Client: My target is a DNA-binding protein from Gammaproteobacteria, possibly a single domain of it: MSVSESISGKYGPLLSLQELAEILHRSPDGLRIALRGEQAYAKKLNSTKVKIGRRIYFSTPAIARLISDEFLGGVVNEAS

My starting design is a 90-residue minibinder: SNMYEMIVSLIAELMTMSPKEIAKKLKKLSINELESFYIEVVKQLKEARAAGDKGRAKALKKIRKVGAKILAKRLKAAGVPADEDEDEDQ

Here is the predicted structure of the unmutated complex.
């Protein structure tokens, strides 16, 4: 079972900020603050953002790819 | 996978349709199918822009606009929460 299939089975193809925070082991408010920053991991997470009108979501397959790559290994390990 | 191939084929089919015809097709999708469809449309739009394919990008923007309206309405009706960008300036 791939990372993408595991996350999609629990959350579906789109993630709310709250759901992304759960996956990354962060509080939703902490994640909101981090995403406004200019750090590399914030840019990578923001690149997965999917806007539906004014609503902000994140692509589950894009998040799964970032988690699978060493690229986000630090973000997952930096929860808190 | 059959879902991904179906979505890609549907996007290609919709490229020449009016917004009204696109909406009719998209309303037949389940919410999970529509979410997956929307993600692929956004991905293809980014790719078309990167390739400089303005005709394709224009068609994909039309599809995205219709898809966003339908999907946002369905997500709101289902009670799915979302952050919104209107009040983030504080």
């Amino acid at each position: 079972m791939s990372v993408s299939e595991s996350i999609s089975g629990k959350y579906g193809p789109l993630l709310s900020l709250q759901e992304l925070a759960e996956i990354l082991h962060r509080s939703p408010d902490g994640l909101r603050i981090a995403l406004r920053g200019e750090q590399a991991y914030a840019k990578k997470l923001n690149s997965t953002k999917v806007k539906i009108g004014r609503r902000i979501y994140f692509s589950t397959p894009a998040i799964a790819r970032l988690i699978s790559d060493e690229f986000l290994g630090g973000v997952v390990n930096e929860a808190s | 996978s059959n879902m991904y191939e179906m979505i890609v084929s549907l996007i290609a089919e919709l490229m020449t349709m009016s917004p009204k015809e696109i909406a009719k097709k998209l309303k037949k999708l389940s919410i999970n199918e529509l979410e997956s469809f929307y993600i692929e449309v956004v991905k293809q739009l980014k790719e078309a822009r990167a390739a400089g394919d303005k005709g394709r990008a224009k068609a994909l923007k039309k599809i995205r606009k219709v898809g966003a309206k339908i999907l946002a309405k369905r997500l709101k009706a289902a009670g799915v929460p979302a952050d919104e960008d209107e009040d983030e300036d504080q």

How does it sit?

Consultant: All structures and effects on binding here come from a prediction model, not from laboratory measurement. On the binder's third helix, Asn32, Glu35 and Ile39 cover the target loop around Pro13 and Leu14, while Tyr38 lies against the target strand from Val50 to Ile52. The fourth helix meets target Ile52 and Tyr57. An acidic tail follows, forming backbone hydrogen bonds with target Arg54 and Ile56 and salt bridges with Arg32, Lys51 and Arg54.

Client: What does L75F/D87E do in the first trial?

Consultant: Predicted affinity increases, and the pair becomes the running best. Leu75, on the fourth helix, touches only target Tyr57, whereas the larger phenylalanine also reaches Leu14 and Ile52. In the tail, Glu87 grazes target Arg54, where aspartate had no steady contact. Binder Glu35 also gains a hydrogen bond to the backbone of target Leu14. Fuller hydrophobic packing is a plausible cause, but this trial cannot separate the substitutions.

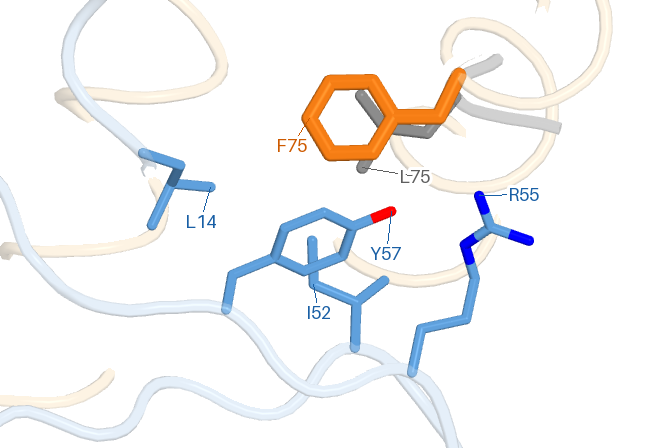
L75F beside target Leu14, Ile52, Arg55 and Tyr57, with the old side chain gray, the new one orange and target residues blue. These views use one predicted model apiece and draw its polar contacts as dashes; the description keeps to bonds found in a majority of the models.

Client: And D85T, in the tail?

Consultant: That gives a predicted loss, so Asp85 stays. Threonine keeps the backbone hydrogen bond to target Arg54 and rests against Ile56, but has no charge to sustain the salt bridge with Lys51, which probably explains the drop. Binder Tyr38 and Phe75 also each lose a packing contact.

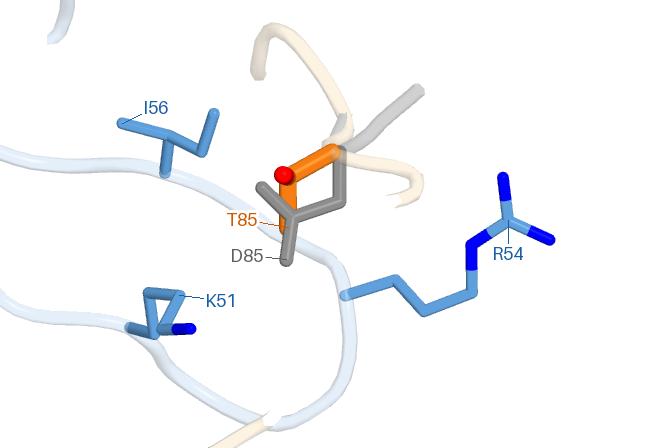
D85T with target Lys51, Arg54 and Ile56.

Client: How about E86D next door?

Consultant: Predicted affinity rises, making this the running best. Either acid only brushes target Arg54, but further along, binder Glu87 now hydrogen-bonds through its backbone to target Lys51, Glu88 meets Gly53, and Asp89 meets Lys51. The shorter side chain may help the tail settle.

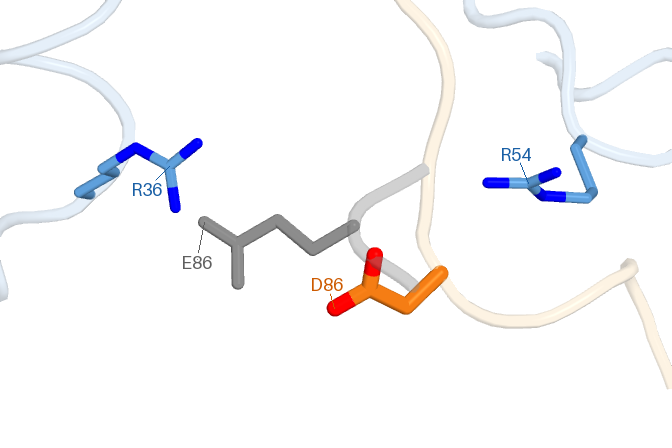
E86D with target Arg36 and Arg54.

Client: What happens with D85E?

Consultant: Predicted affinity decreases, and we keep aspartate. Glutamate merely skims target Arg54, giving up the Lys51 salt bridge, the Ile56 packing and the hydrogen bonds to Arg54. The new contacts of binder residues 87 to 89 vanish too. Taken with threonine, this suggests the site needs both negative charge and short reach.

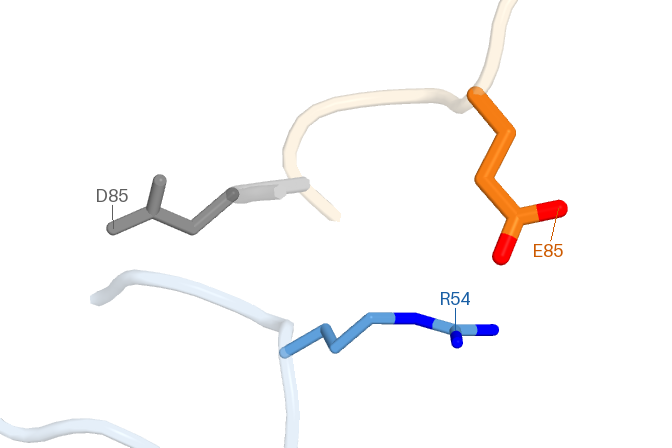
D85E near target Arg54, with the old binder overlaid on the new pose.

Client: What about K27N, on the second helix?

Consultant: Predicted affinity is essentially unchanged, so it is not adopted. Neither side chain holds a contact with the target. Binder Phe75 slips off target Leu14, and Glu84 off Arg55, at no evident cost.

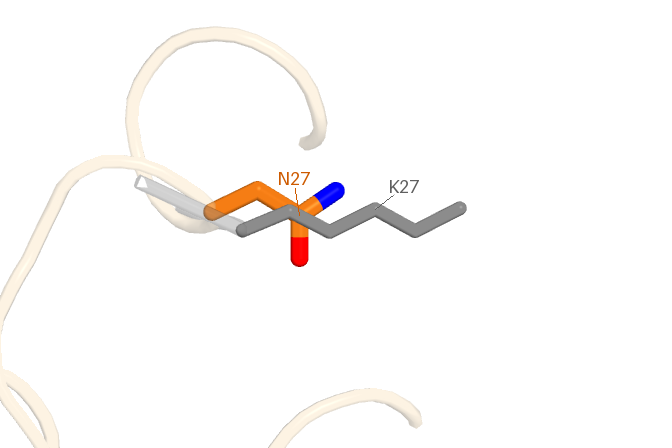
K27N, with no target residue near enough to draw.

Client: And A72I, on the fourth helix?

Consultant: A predicted gain, and it joins the running best. Alanine hardly reaches target Ile52, while isoleucine packs against it, probably burying more of that hydrophobic side chain. The gain comes even though binder Phe75 loses touch with target Leu14.

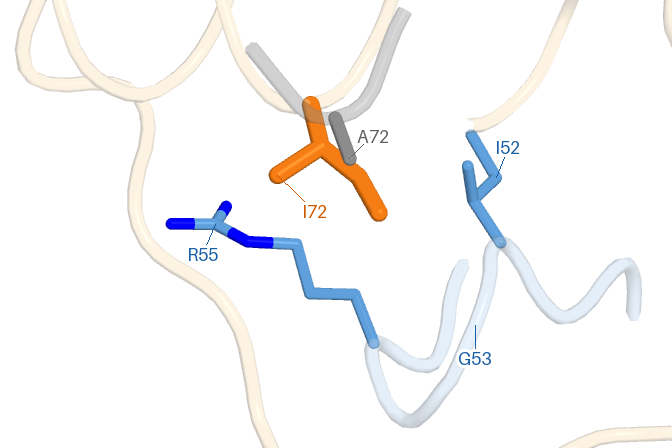
A72I with target Ile52, Gly53 and Arg55.

Client: Does K24A change anything?

Consultant: Predicted affinity holds level, and Lys24 stays. This second-helix position has no steady target contact with either residue, so removing the charge breaks no pairing across the interface.

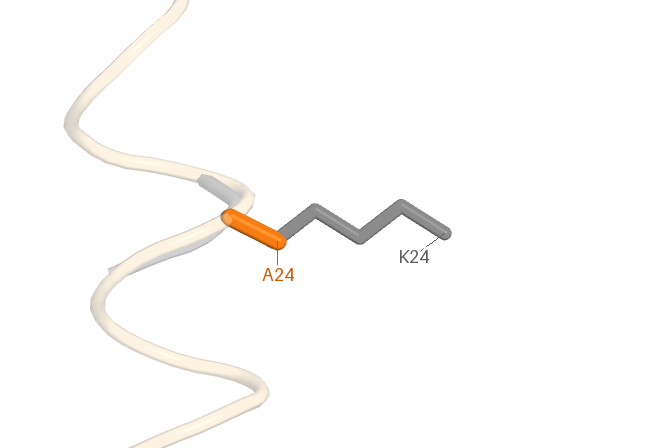
K24A, with no target residue within drawing range.

Client: What of M17L in the binder?

Consultant: No appreciable change is predicted, and we leave it out. One hydrophobic residue replaces another in a loop, and neither engages the target.

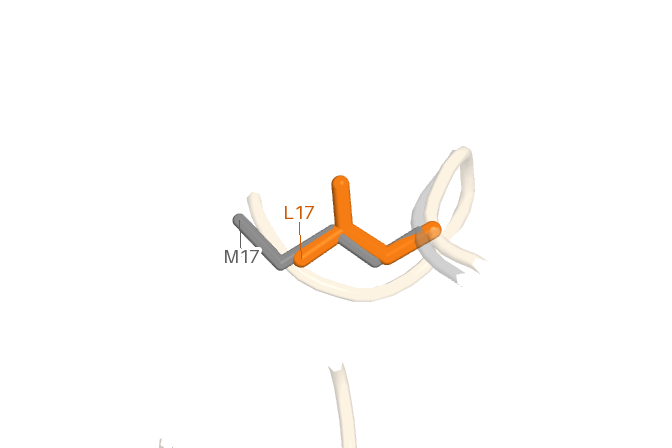
M17L, shown without target residues because none is close.

Client: Suppose the next trial is F75L, returning to leucine?

Consultant: Predicted affinity falls, so Phe75 remains. Leucine keeps target Tyr57 but loses Ile52, and binder Lys76 ends up near target Arg55, a pairing of like charges. This isolates position 75 and supports the idea that the ring helps by spanning both target residues.

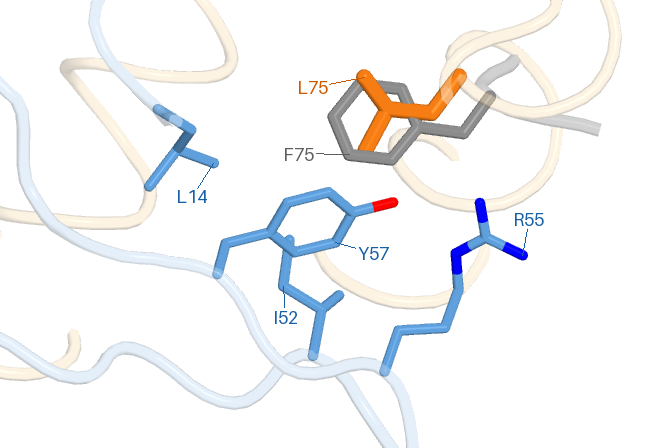
F75L with target Leu14, Ile52, Arg55 and Tyr57.

Client: And V8L, on the first helix?

Consultant: The predicted affinity is about the same, so valine stays. Neither it nor the bulkier leucine makes lasting contact with the target.

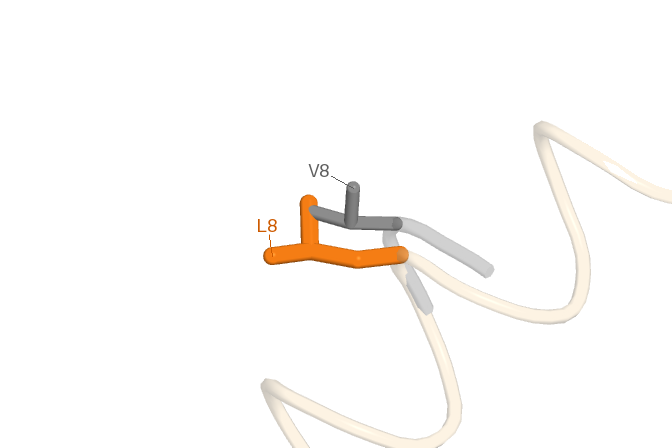
V8L, with no target residue close enough to show.

Client: How does Y38F fare?

Consultant: It brings a large predicted loss and is dropped. Tyr38, on the third helix, packs against target Val50 and Ile52 and hydrogen-bonds to the backbone of Lys51. With phenylalanine, the model cannot place the binder reliably. Only the hydroxyl is removed, so that hydrogen bond is likely an important anchor.

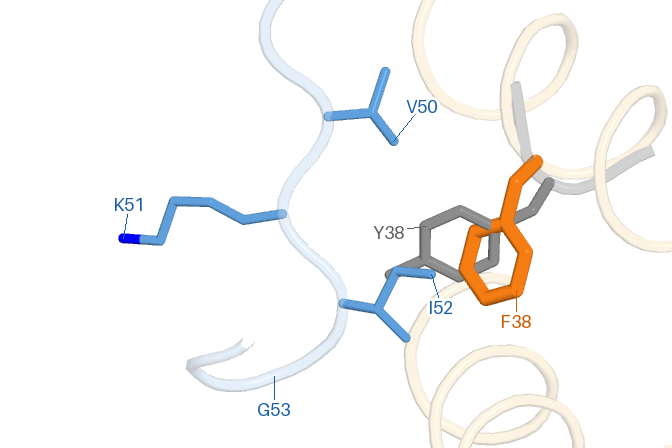
Y38F overlaid on the earlier design's pose, with target Val50, Lys51, Ile52 and Gly53.

Client: What about Q44R, on the same helix?

Consultant: Predicted affinity stays level, and the running best stands. Neither glutamine nor arginine settles against the target. Binder Asp89 picks up packing and a hydrogen bond at the backbone of target Gly53, without apparent benefit.

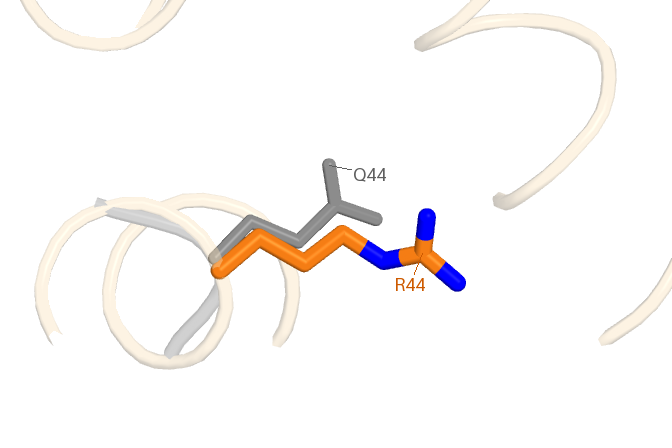
Q44R, with no target residue in range.

Client: And K76W/D86W together?

Consultant: Predicted affinity decreases sharply, so neither is kept. Lys76 on the fourth helix and Asp86 in the tail only graze target Arg55 and Arg54, respectively, and the variant has no trustworthy pose. Those light contacts do not explain the loss. Bulky rings or the missing acid might disturb the tail, but neither substitution can be singled out.

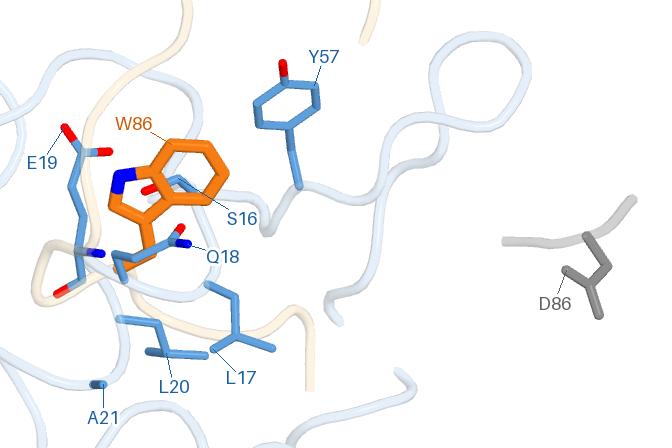
D86W overlaid on the earlier design's pose, with target Ser16 through Ala21 and Tyr57.

Client: What does E35D do?

Consultant: The predicted loss is large, and Glu35 stays. From the third helix, glutamate lies against target Pro13 and Leu14 and hydrogen-bonds to the Leu14 backbone. Aspartate leaves the binder's placement uncertain. It has the same charge but is one carbon shorter, so reach probably matters.

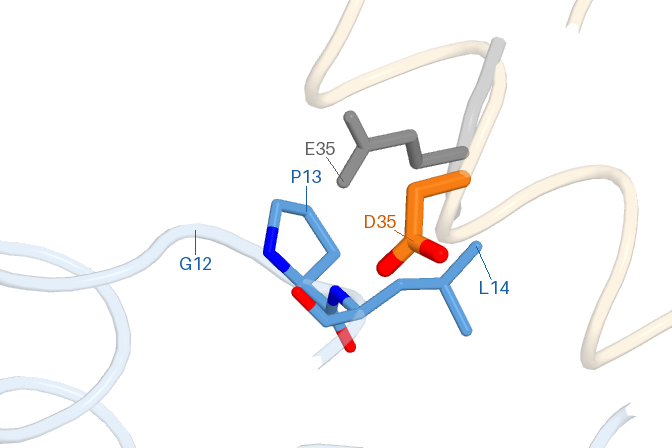
E35D overlaid on the earlier design's pose, with target Gly12, Pro13 and Leu14.

Client: And E35L/E88A?

Consultant: Predicted affinity drops steeply, with no dependable pose, and we discard both. Leucine cannot make Glu35's side-chain hydrogen bond, and alanine removes most of the tail side chain that rests on target Gly53 and Arg54. The result fits a need for a long polar residue at 35, though either substitution could be responsible.

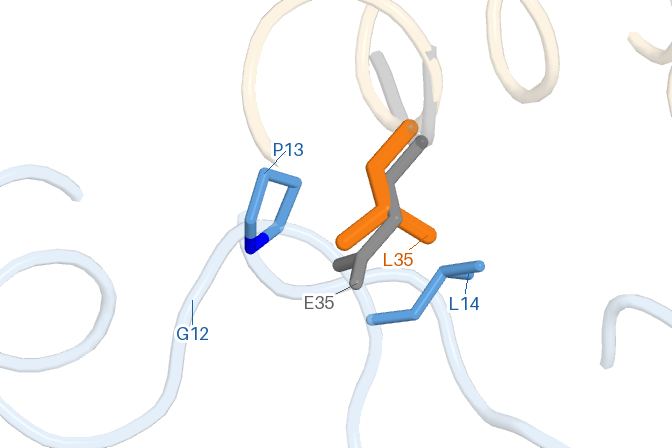
E35L overlaid on the earlier design's pose, beside target Gly12, Pro13 and Leu14.

Client: How about I39T/F75L?

Consultant: A large predicted loss, so the running best is unchanged. Ile39, on the third helix, covers target Pro13, Leu14 and Ser59, while Phe75 spans Ile52 and Tyr57. The variant cannot be placed with confidence. F75L alone costs less, suggesting that the smaller, polar threonine adds harm, although it is not tried by itself.

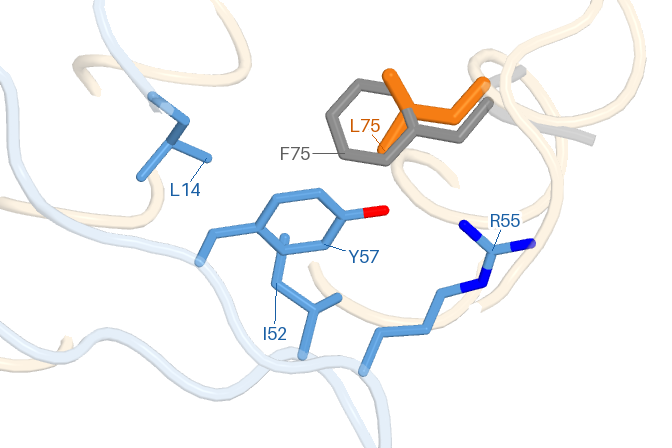
F75L overlaid on the earlier design's pose, with target Leu14, Ile52, Arg55 and Tyr57.

Client: What happens with E84P, in the tail?

Consultant: Predicted affinity decreases greatly, and Glu84 is retained. Glutamate lies against target Arg54 and Arg55, whereas proline holds no contact. Binder Asp83 loses target Leu17 and its backbone bond to Ile56, and Asp85 loses packing on Lys51 while gaining a salt bridge with Arg32. Proline's rigid backbone probably pulls the tail out of alignment.

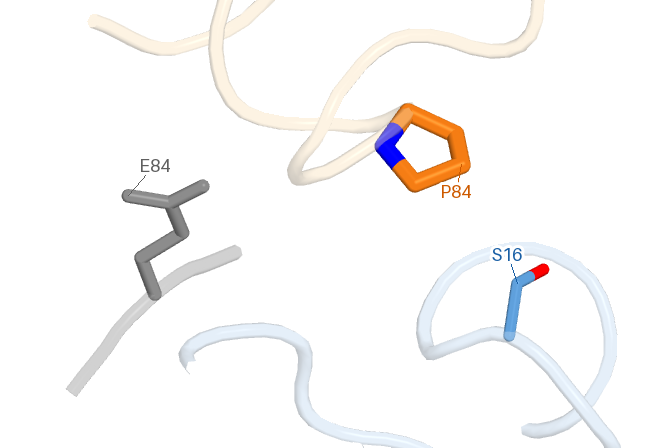
E84P near target Ser16, with the old binder overlaid on the new pose.

Client: Which design is best overall?

Consultant: The one carrying A72I/L75F/E86D/D87E, with a large predicted gain over the start and a confidently modelled interface: SNMYEMIVSLIAELMTMSPKEIAKKLKKLSINELESFYIEVVKQLKEARAAGDKGRAKALKKIRKVGAKILIKRFKAAGVPADEDDEEDQ

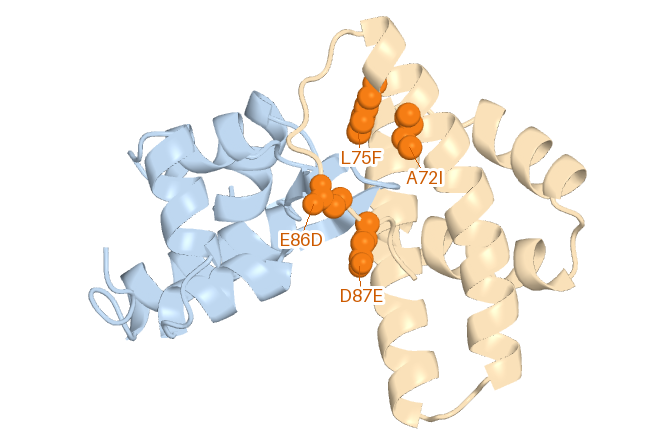
The final complex, target pale blue and binder pale orange, with side chains that differ from the start as orange spheres.

Client: So what does this target want from a binder?

Consultant: The predictions favor two hydrogen bonds from the third helix to the target backbone: binder Glu35 to Leu14 and binder Tyr38 to Lys51. Keep the glutamate's length and the tyrosine's hydroxyl, and probably the hydrophobic Ile39 against target Pro13 and Leu14. On the fourth helix, they favor substantial hydrophobic side chains, with Ile72 on target Ile52 and Phe75 spanning Ile52 and Tyr57.

They also favor an acidic tail that pairs with the target backbone, with binder Asp83 bridging to target Arg32, a short acid at 85 for target Lys51, and aspartate over glutamate at 86. Avoid proline at 84, threonine or glutamate at 85, and tryptophans at 76 and 86 together. The substitutions tried at binder positions 8, 17, 24, 27 and 44, which make no steady target contact, leave predicted affinity about where it is.